An arginine stood on a strand of the target, its positive charge sharing the binding site with a lysine, a valine and a tyrosine. The target was a carboxypeptidase regulatory-like domain-containing protein from Planctomycetaceae, and an 89-residue minibinder faced it mainly through helices 3 and 4.

Target sequence: MSNRYIICSCLLLLTGCGQASDGMALTPVSGTINYQGEPIQEGVIRLIPQTGNSAPARTAQINAGNYQFTDRSAVKPGTYQVKISAYQGETGLPGDQPGGSSSSRKQYLPEQFNTKSTIEPITIPPDSDPIQHDFHLQ

Starting binder: SLEELIKAYKEVLEAARKFKKDPKGLKELIDLLKKYKDYSSFLFQAYEILEEDAKAYGSSPEARKEVKGFVDFIEMMLEKYLKELEESQ

Structure prediction before any mutation:
């Protein structure tokens, strides 16, 4: 009989150290987004980990040209593809009021900012202070 | 109506949570978003983005992370909106 079960018990003890010791600091990221000089009033910004980045993807609303990834949505270290979508919509009740026309809510940014994004990737270093990063989309 | 919006948000929230437990739930979530897309700008935007993301869902780990991250966002926002709507009643 090999002592492989004893080795597994030691490995479990080692994994306990991972739970306690190395909480990787999450980095708040915030800033502004404009398109051709105009603040994006309503939209969505997404940070999608590139190949080799094990972090989760993050999504935030854009409101009046501002976005933030904070608290639960704060960002792990790594390099992320950026996708930005913008919509024309009415302000009001949470998530808007029912009944607007589908065309008045249509995504209006060119695909190079979202489905086929060529936005410069953003890199979040380990143990970073909060980052302010502004996007100027042309 | 406000009652119809709250019901739609609750149904979508439940479907988002079901997807997080079982990837087979993605179709149900998208179908509900499509059904309710004209109820609010949030549901319209969520439908448009998730329907597009889902086309690539099985193609790479990055695509699966993209969908999962967006569904996490849907869940978080609907929890916030439902709290706000119920407090305003």
């Amino acid at each position: 009989m090999s002592n492989r079960y004893i080795i597994c018990s030691c490995l479990l003890l080692l994994t306990g150290c991972g739970q306690a010791s190395d909480g990787m600091a999450l980095t708040p990221v915030s800033g502004t987004i404009n398109y051709q000089g105009e603040p994006i009033q309503e939209g969505v910004i997404r940070l999608i980990p590139q190949t080799g980045n094990s972090a989760p993807a993050r999504t935030a609303q854009i409101n009046a040209g501002n976005y933030q990834f904070t608290d639960r949505s704060a960002v792990k270290p790594g390099t992320y593809q950026v996708k930005i979508s913008a919509y024309q919509g009415e302000t009001g009740l949470p998530g808007d009021q029912p009944g607007g026309s589908s065309s008045s809510r249509k995504q209006y940014l060119p695909e190079q900012f979202n489905t086929k994004s060529t936005i410069e990737p953003i890199t979040i270093p380990p143990d970073s202070d909060p980052i302010q990063h502004d996007f100027h989309l042309q | 109506s406000l009652e119809e919006l709250i019901k739609a948000y609750k149904e979508v929230l439940e479907a988002a949570r079901k997807f997080k437990k079982d990837p087979k739930g993605l179709k149900e979530l998208i179908d509900l978003l499509k059904k309710y897309k004209d109820y609010s700008s949030f549901l319209f935007q969520a439908y448009e983005i998730l329907e597009e993301d889902a086309k690539a869902y099985g193609s790479s780990p990055e695509a699966r992370k993209e969908v999962k991250g967006f569904v996490d966002f849907i869940e978080m926002m609907l929890e916030k909106y439902l709290k706000e709507l119920e407090e305003s009643q």

All structures and the consequences of every swap were computed, not measured. Each mutant was made from, and compared with, the working design, meaning the best binder up to that point.

## Glu79→Asp

Binder Glu79, in helix 4, formed a salt bridge with target Arg72. Shortening it to aspartate was likely a wash for predicted binding. Asp79 found no stable partner, suggesting that the bridge contributed little. The swap was not kept.

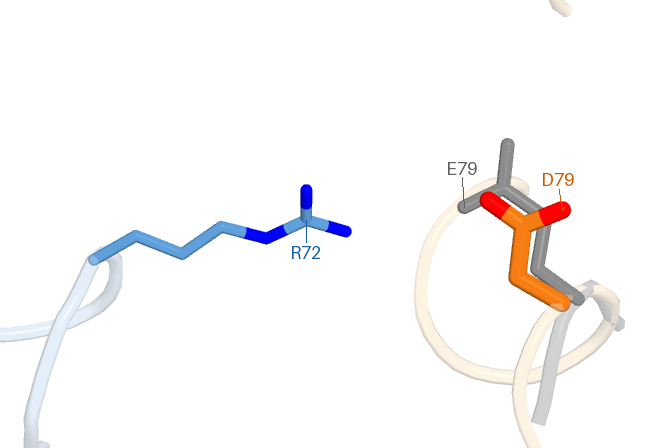
Glu79→Asp beside target Arg72, with the old side chain in gray, the new in orange and the target in blue. Only one of the repeated predictions is pictured each time, with dashes for its possible hydrogen bonds; the discussion ignores those that don't recur across predictions.

## Asp38→Gly

In binder helix 2, Asp38 hydrogen-bonded to target Ser102 and, through its backbone, to target Arg105. The binder was altered by Asp38→Gly, and its modelled grip stayed about as it was. Gly38 made a backbone-to-backbone hydrogen bond with target Gly99, perhaps offsetting the lost bonds. The working design was unchanged.

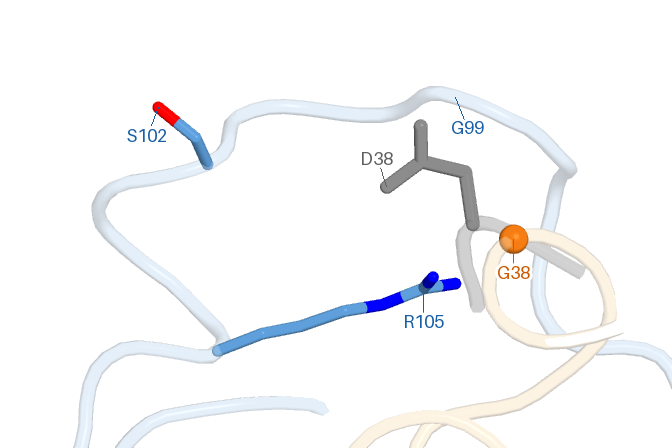
Asp38→Gly with target Gly99, Ser102 and Arg105.

## Glu62→Ala

Binder Glu62, in helix 4, lay against target Thr51 and hydrogen-bonded to it. The computed effect of Glu62→Ala was neutral. Alanine held no lasting contact, but binder Lys65 gained hydrogen bonds to the backbone of target Ser54 and Ala55, which may have compensated. The mutant was set aside.

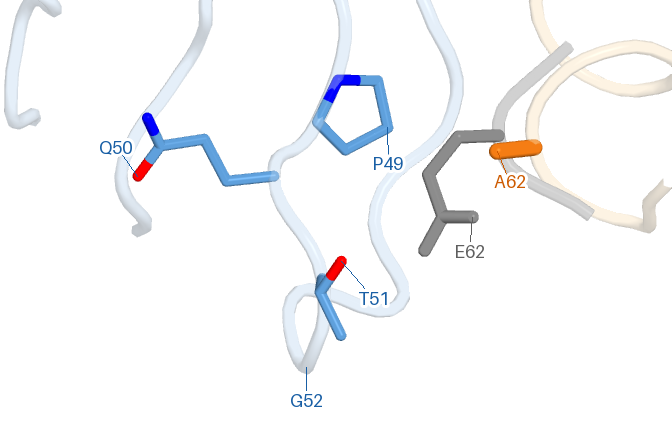
Glu62→Ala with target Pro49 through Gly52.

## Gln45→Leu and Glu62→Phe

This mutant made two polar binder residues hydrophobic. Gln45, in helix 3, had hydrogen-bonded to target Glu42 and rested on target Tyr87, while Glu62 had engaged target Thr51. Gln45→Leu with Glu62→Phe was predicted to be a severe setback. No reliable binding arrangement emerged, so contacts could not apportion the blame, and both swaps were dropped.

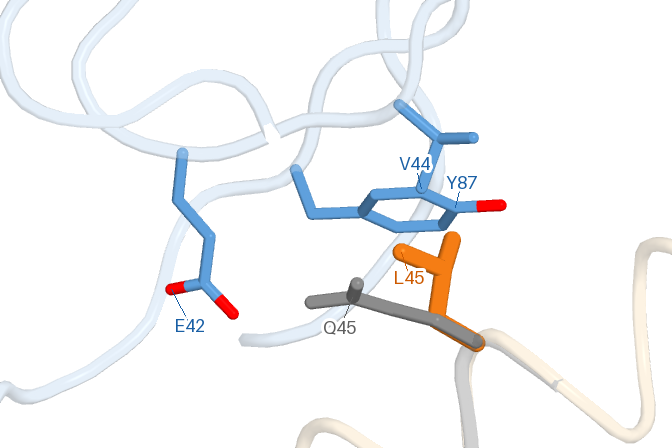
Gln45→Leu, overlaid on the earlier pose, with target Glu42, Val44 and Tyr87.

## Glu62→His and Met77→Ser

Binder helix 4 was altered by Glu62→His, at the contact with target Thr51, and Met77→Ser, where methionine had leaned on target Gln61. The predicted grip was essentially unchanged. His62 met target Ile48 and hydrogen-bonded to target Gln81, whereas Ser77 had no consistent partner. Either gain and loss cancelled or neither mattered much. Neither swap was retained.

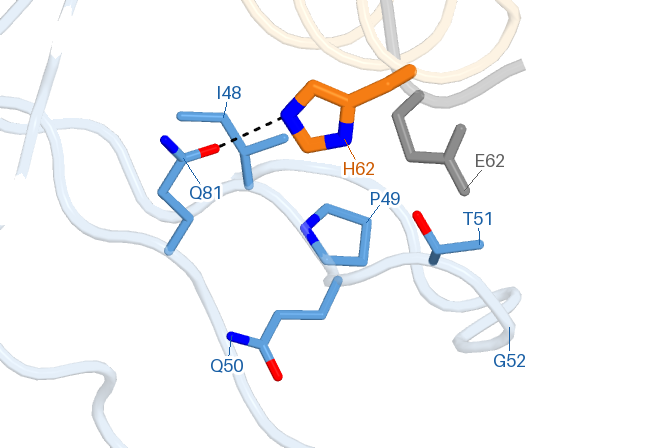
Glu62→His with target Ile48, Thr51 and Gln81.

## Asp38→Tyr

An aromatic ring replaced binder Asp38, the hydrogen-bonding partner of target Ser102 and Arg105. The effect on modelled binding was neutral. Tyr38 only grazed target Gly95 and Arg105, again suggesting that the aspartate's bonds were dispensable. The starting binder remained the working design.

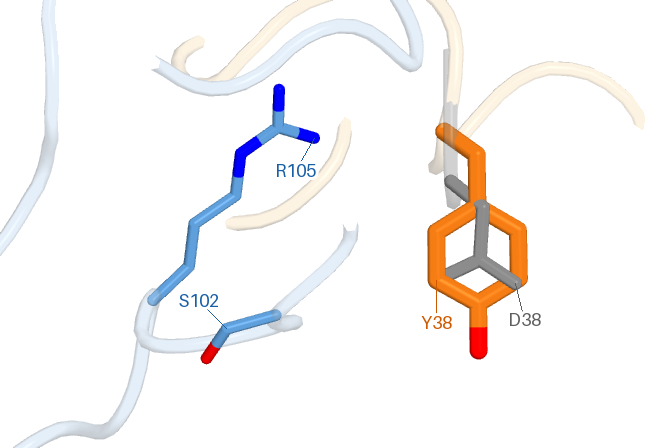
Asp38→Tyr with target Ser102 and Arg105.

## Ser41→Leu and Phe73→Arg

Binder Ser41, in helix 3, hydrogen-bonded to target Arg105, and binder Phe73, in helix 4, covered target Thr59, Ala60 and Gln61. Swapping them for leucine and arginine, respectively, was likely a major setback for computed binding. The mutant could not be placed with confidence and was discarded. Leucine may have crowded a polar spot, or arginine may have put charge on a surface better suited to a ring.

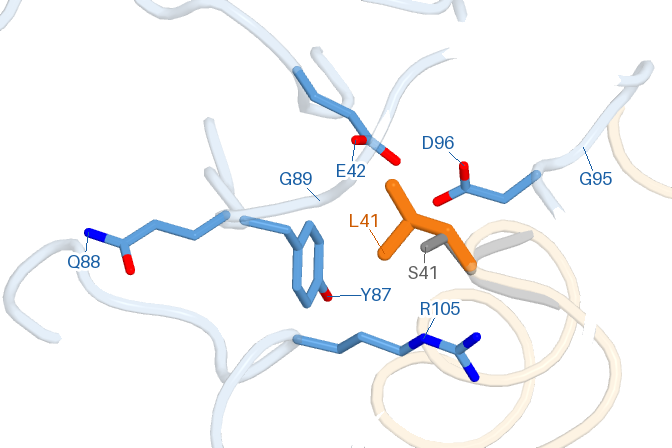
Ser41→Leu, overlaid on the earlier pose, with target Glu42, Tyr87 and Arg105.

## Phe44→Leu and Ile49→Val

In binder helix 3, Phe44 rested against target Ser102 and Arg105, and Ile49 against target Val44. Both were trimmed, by Phe44→Leu and Ile49→Val, and the predicted grip was thereby loosened. Leu44 merely brushed target Ser103, and Val49 target Arg46 and Tyr87. Binder Glu66 gained a backbone hydrogen bond to target Arg46, but binder Gln45 lost its bond to target Glu42. The smaller pair probably filled the interface less well, and was not kept.

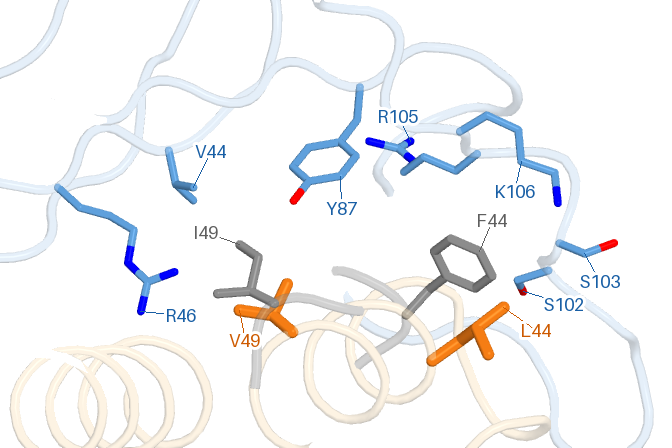
Phe44→Leu and Ile49→Val with target Val44, Tyr87, Ser103 and Arg105.

## Glu52→Gln and Gly69→Lys

Binder Glu52, in helix 3, sat against target Thr115, while binder Gly69, in helix 4, lightly touched target Ala57 and Thr59. The predicted effect of Glu52→Gln with Gly69→Lys was strongly detrimental. No trustworthy complex resulted, and the mutant was dropped. Lysine might not have fitted where glycine approached the target, although neither swap was tested alone.

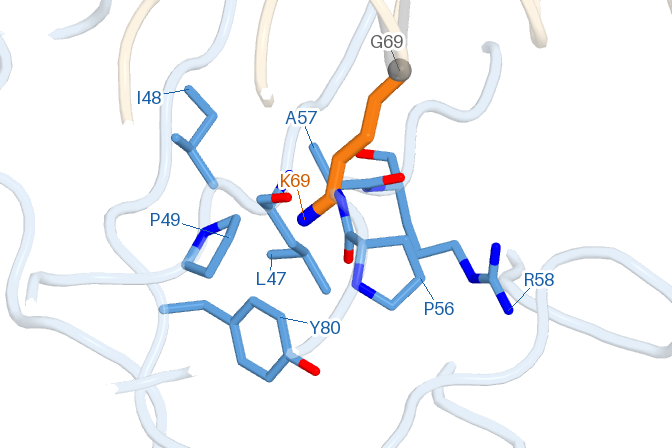
Gly69→Lys, overlaid on the earlier pose, with target Pro56, Ala57 and Arg58.

## Gln45→Leu

Binder Gln45, the partner of target Glu42 and Tyr87, next became leucine with no accompanying swap. This was predicted to be a large setback. Leu45 still met Tyr87, but the hydrogen bond vanished, and binder Phe44, Ile49 and Phe70 lost their packing against target Arg105, Val44 and Thr59, respectively. The branched side chain may have unsettled the seating of both helices. The swap was rejected, and could by itself have explained the earlier result with Glu62→Phe.

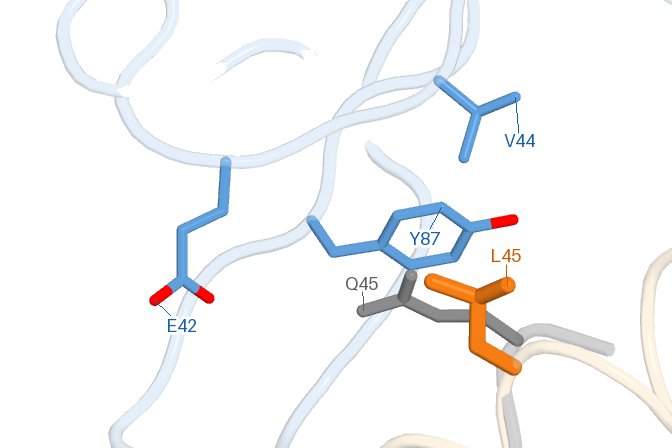
Gln45→Leu with target Glu42, Val44 and Tyr87.

## Asp53→Gln

Binder Asp53, in helix 3, formed a salt bridge with target Arg46, the strand arginine. The binder was altered by Asp53→Gln, and its modelled grip was sharply loosened. No dependable pose remained, plausibly because a neutral amide could not replace the carboxylate's attraction to arginine. Asp53 stayed.

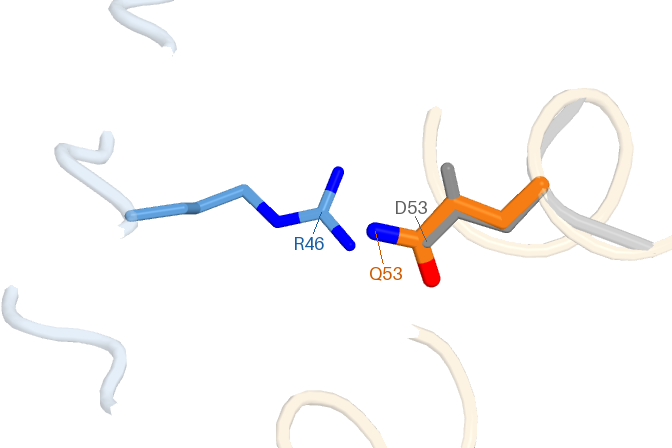
Asp53→Gln, overlaid on the earlier pose, with target Arg46.

## Asp38→Asn and Gln45→Met

Asp38→Asn neutralized the binder residue bonded to target Ser102 and Arg105, and Gln45→Met replaced the one touching target Glu42 and Tyr87. Their effect on predicted binding was favorable, and this mutant became the working design.

The binder shifted, with Met45 nestling against target Val44 and Tyr87 and Asn38 scarcely reaching target Ser102. Binder Tyr9 and Phe42 gained hydrogen bonds to the backbone of target Pro98 and Gly99, respectively. Binder Ile49 left target Val44, and binder Tyr81 and Leu85 left target Pro94. Because methionine also gave up the Glu42 bond, its flexible, unbranched shape may have fitted where leucine's did not, though its contribution was not separated from that of Asn38.

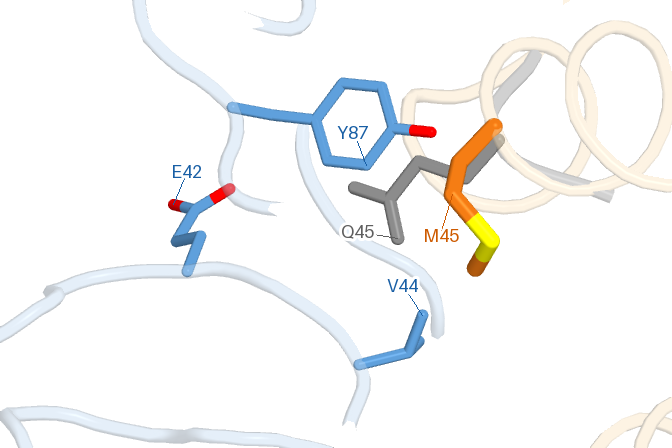
Gln45→Met with target Glu42, Val44 and Tyr87.

## Glu48→Asp

Binder Glu48, in helix 3, only skimmed target Tyr87. Shortening it to aspartate was likely an improvement in computed binding, and the swap was carried forward. Asp48 both hydrogen-bonded to Tyr87 and pressed against it. The pose moved again, bringing binder Phe44 onto target Tyr87 and Lys106 and releasing the recent contacts with target Pro98 and Gly99. The shorter acid probably allowed a closer fit around the tyrosine.

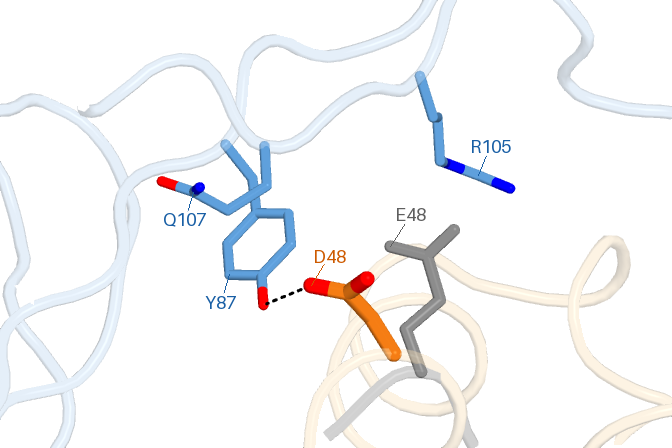
Glu48→Asp with target Tyr87, Arg105 and Gln107.

## Asp53→Gln revisited

Binder Asp53 still paired with target Arg46 in the new working design. It was again changed to glutamine, and the expected grip was thereby weakened. Gln53 made only glancing contact with Arg46. The loss was milder than before, but again implied a need for negative charge, so aspartate was retained.

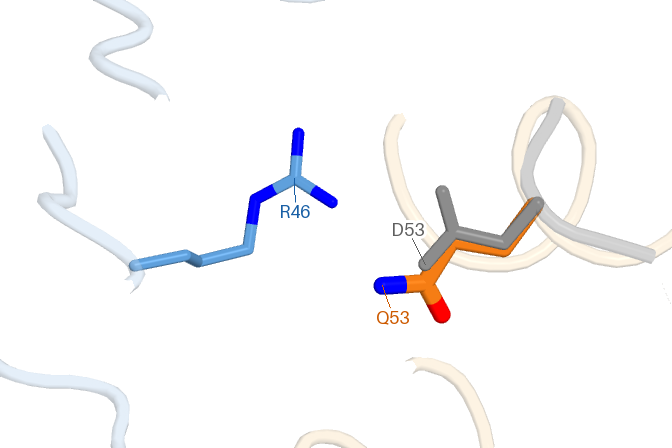
Asp53→Gln with target Arg46.

## Asn38→Asp and Glu66→Asp

Binder Asn38 now just reached target Arg105, while binder Glu66, in helix 4, formed salt bridges with target Arg46 and Lys83 and lay against target Ile48 and Lys83. The computed effect of changing both to aspartate was detrimental. Asp66 kept both bridges but lost the packing against Lys83, and Asp38 grazed target Gly99, Ser101 and Ser102. Despite new contacts elsewhere, binder Phe44 parted from target Lys106. Either the shorter reach at 66 or the restored charge at 38 could have been responsible, and neither was adopted.

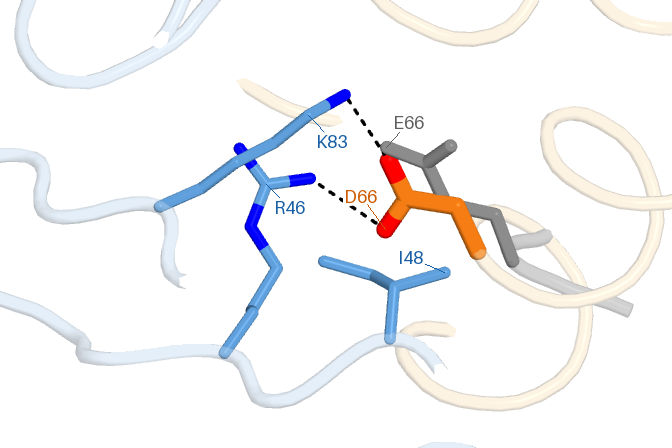
Glu66→Asp with target Arg46, Ile48 and Lys83.

## Glu52→Ser

Binder Glu52 still rested on target Thr115. Swapping it for serine was predicted to be a wash. Ser52 hardly reached the threonine, suggesting that neither length nor charge mattered much there. The working design stood.

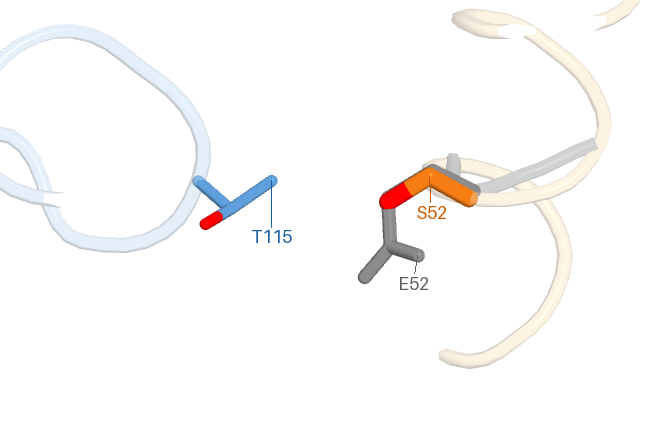
Glu52→Ser with target Thr115.

## Phe44→Tyr

Binder Phe44 lay among target Tyr87, Arg105 and Lys106. Phe44→Tyr added a hydroxyl, leaving the modelled grip about as it was. Tyr44 held Tyr87 and Arg105 but not Lys106. Binder Ile49 and Glu66 gained packing against target Tyr87 and Arg46, respectively, while binder Tyr81 lost its hydrogen bond to target Gln61. Either ring apparently served, and phenylalanine stayed.

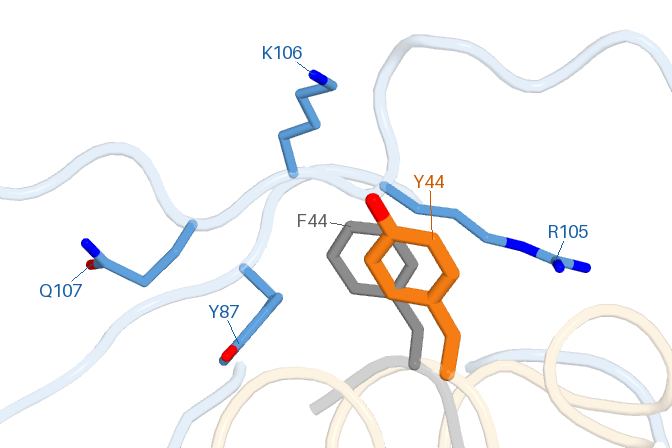
Phe44→Tyr with target Tyr87, Arg105 and Lys106.

## The resulting design

The best design carried Asp38→Asn, Gln45→Met and Glu48→Asp. It was predicted to bind far better than the starting binder, with a confidently modelled interface.

Final binder: SLEELIKAYKEVLEAARKFKKDPKGLKELIDLLKKYKNYSSFLFMAYDILEEDAKAYGSSPEARKEVKGFVDFIEMMLEKYLKELEESQ

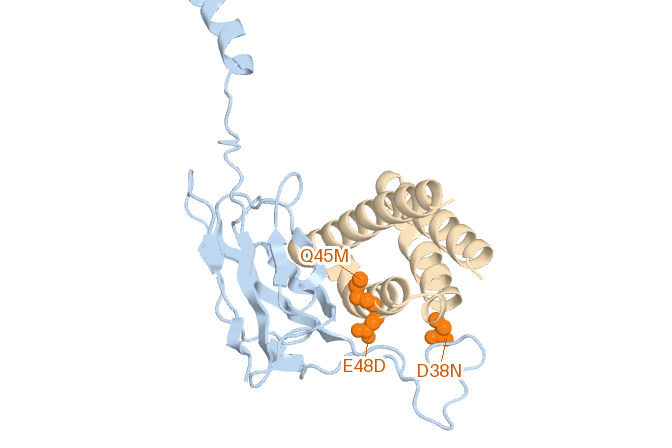
The final complex, with the target pale blue, the binder pale orange and the side chains that differ from the start as orange spheres.

The predictions favored acids facing target Arg46 and Lys83, most clearly binder Asp53 and, less certainly, the longer Glu66. Around target Val44 and Tyr87, they favored a binder combining flexible, hydrophobic Met45, short, hydrogen-bonding Asp48 and an aromatic ring at 44. Binder Phe70 and Phe73 covered the strand around target Thr59, though neither was tested alone, while binder positions 38, 52, 62 and 79 each tolerated some change. The predictions argued against leucine at 45 and a neutral amide at 53. On the weaker evidence of paired swaps, they also discouraged shrinking 44 and 49 together, adding bulk at 41, and placing long, positive side chains at 69 or 73.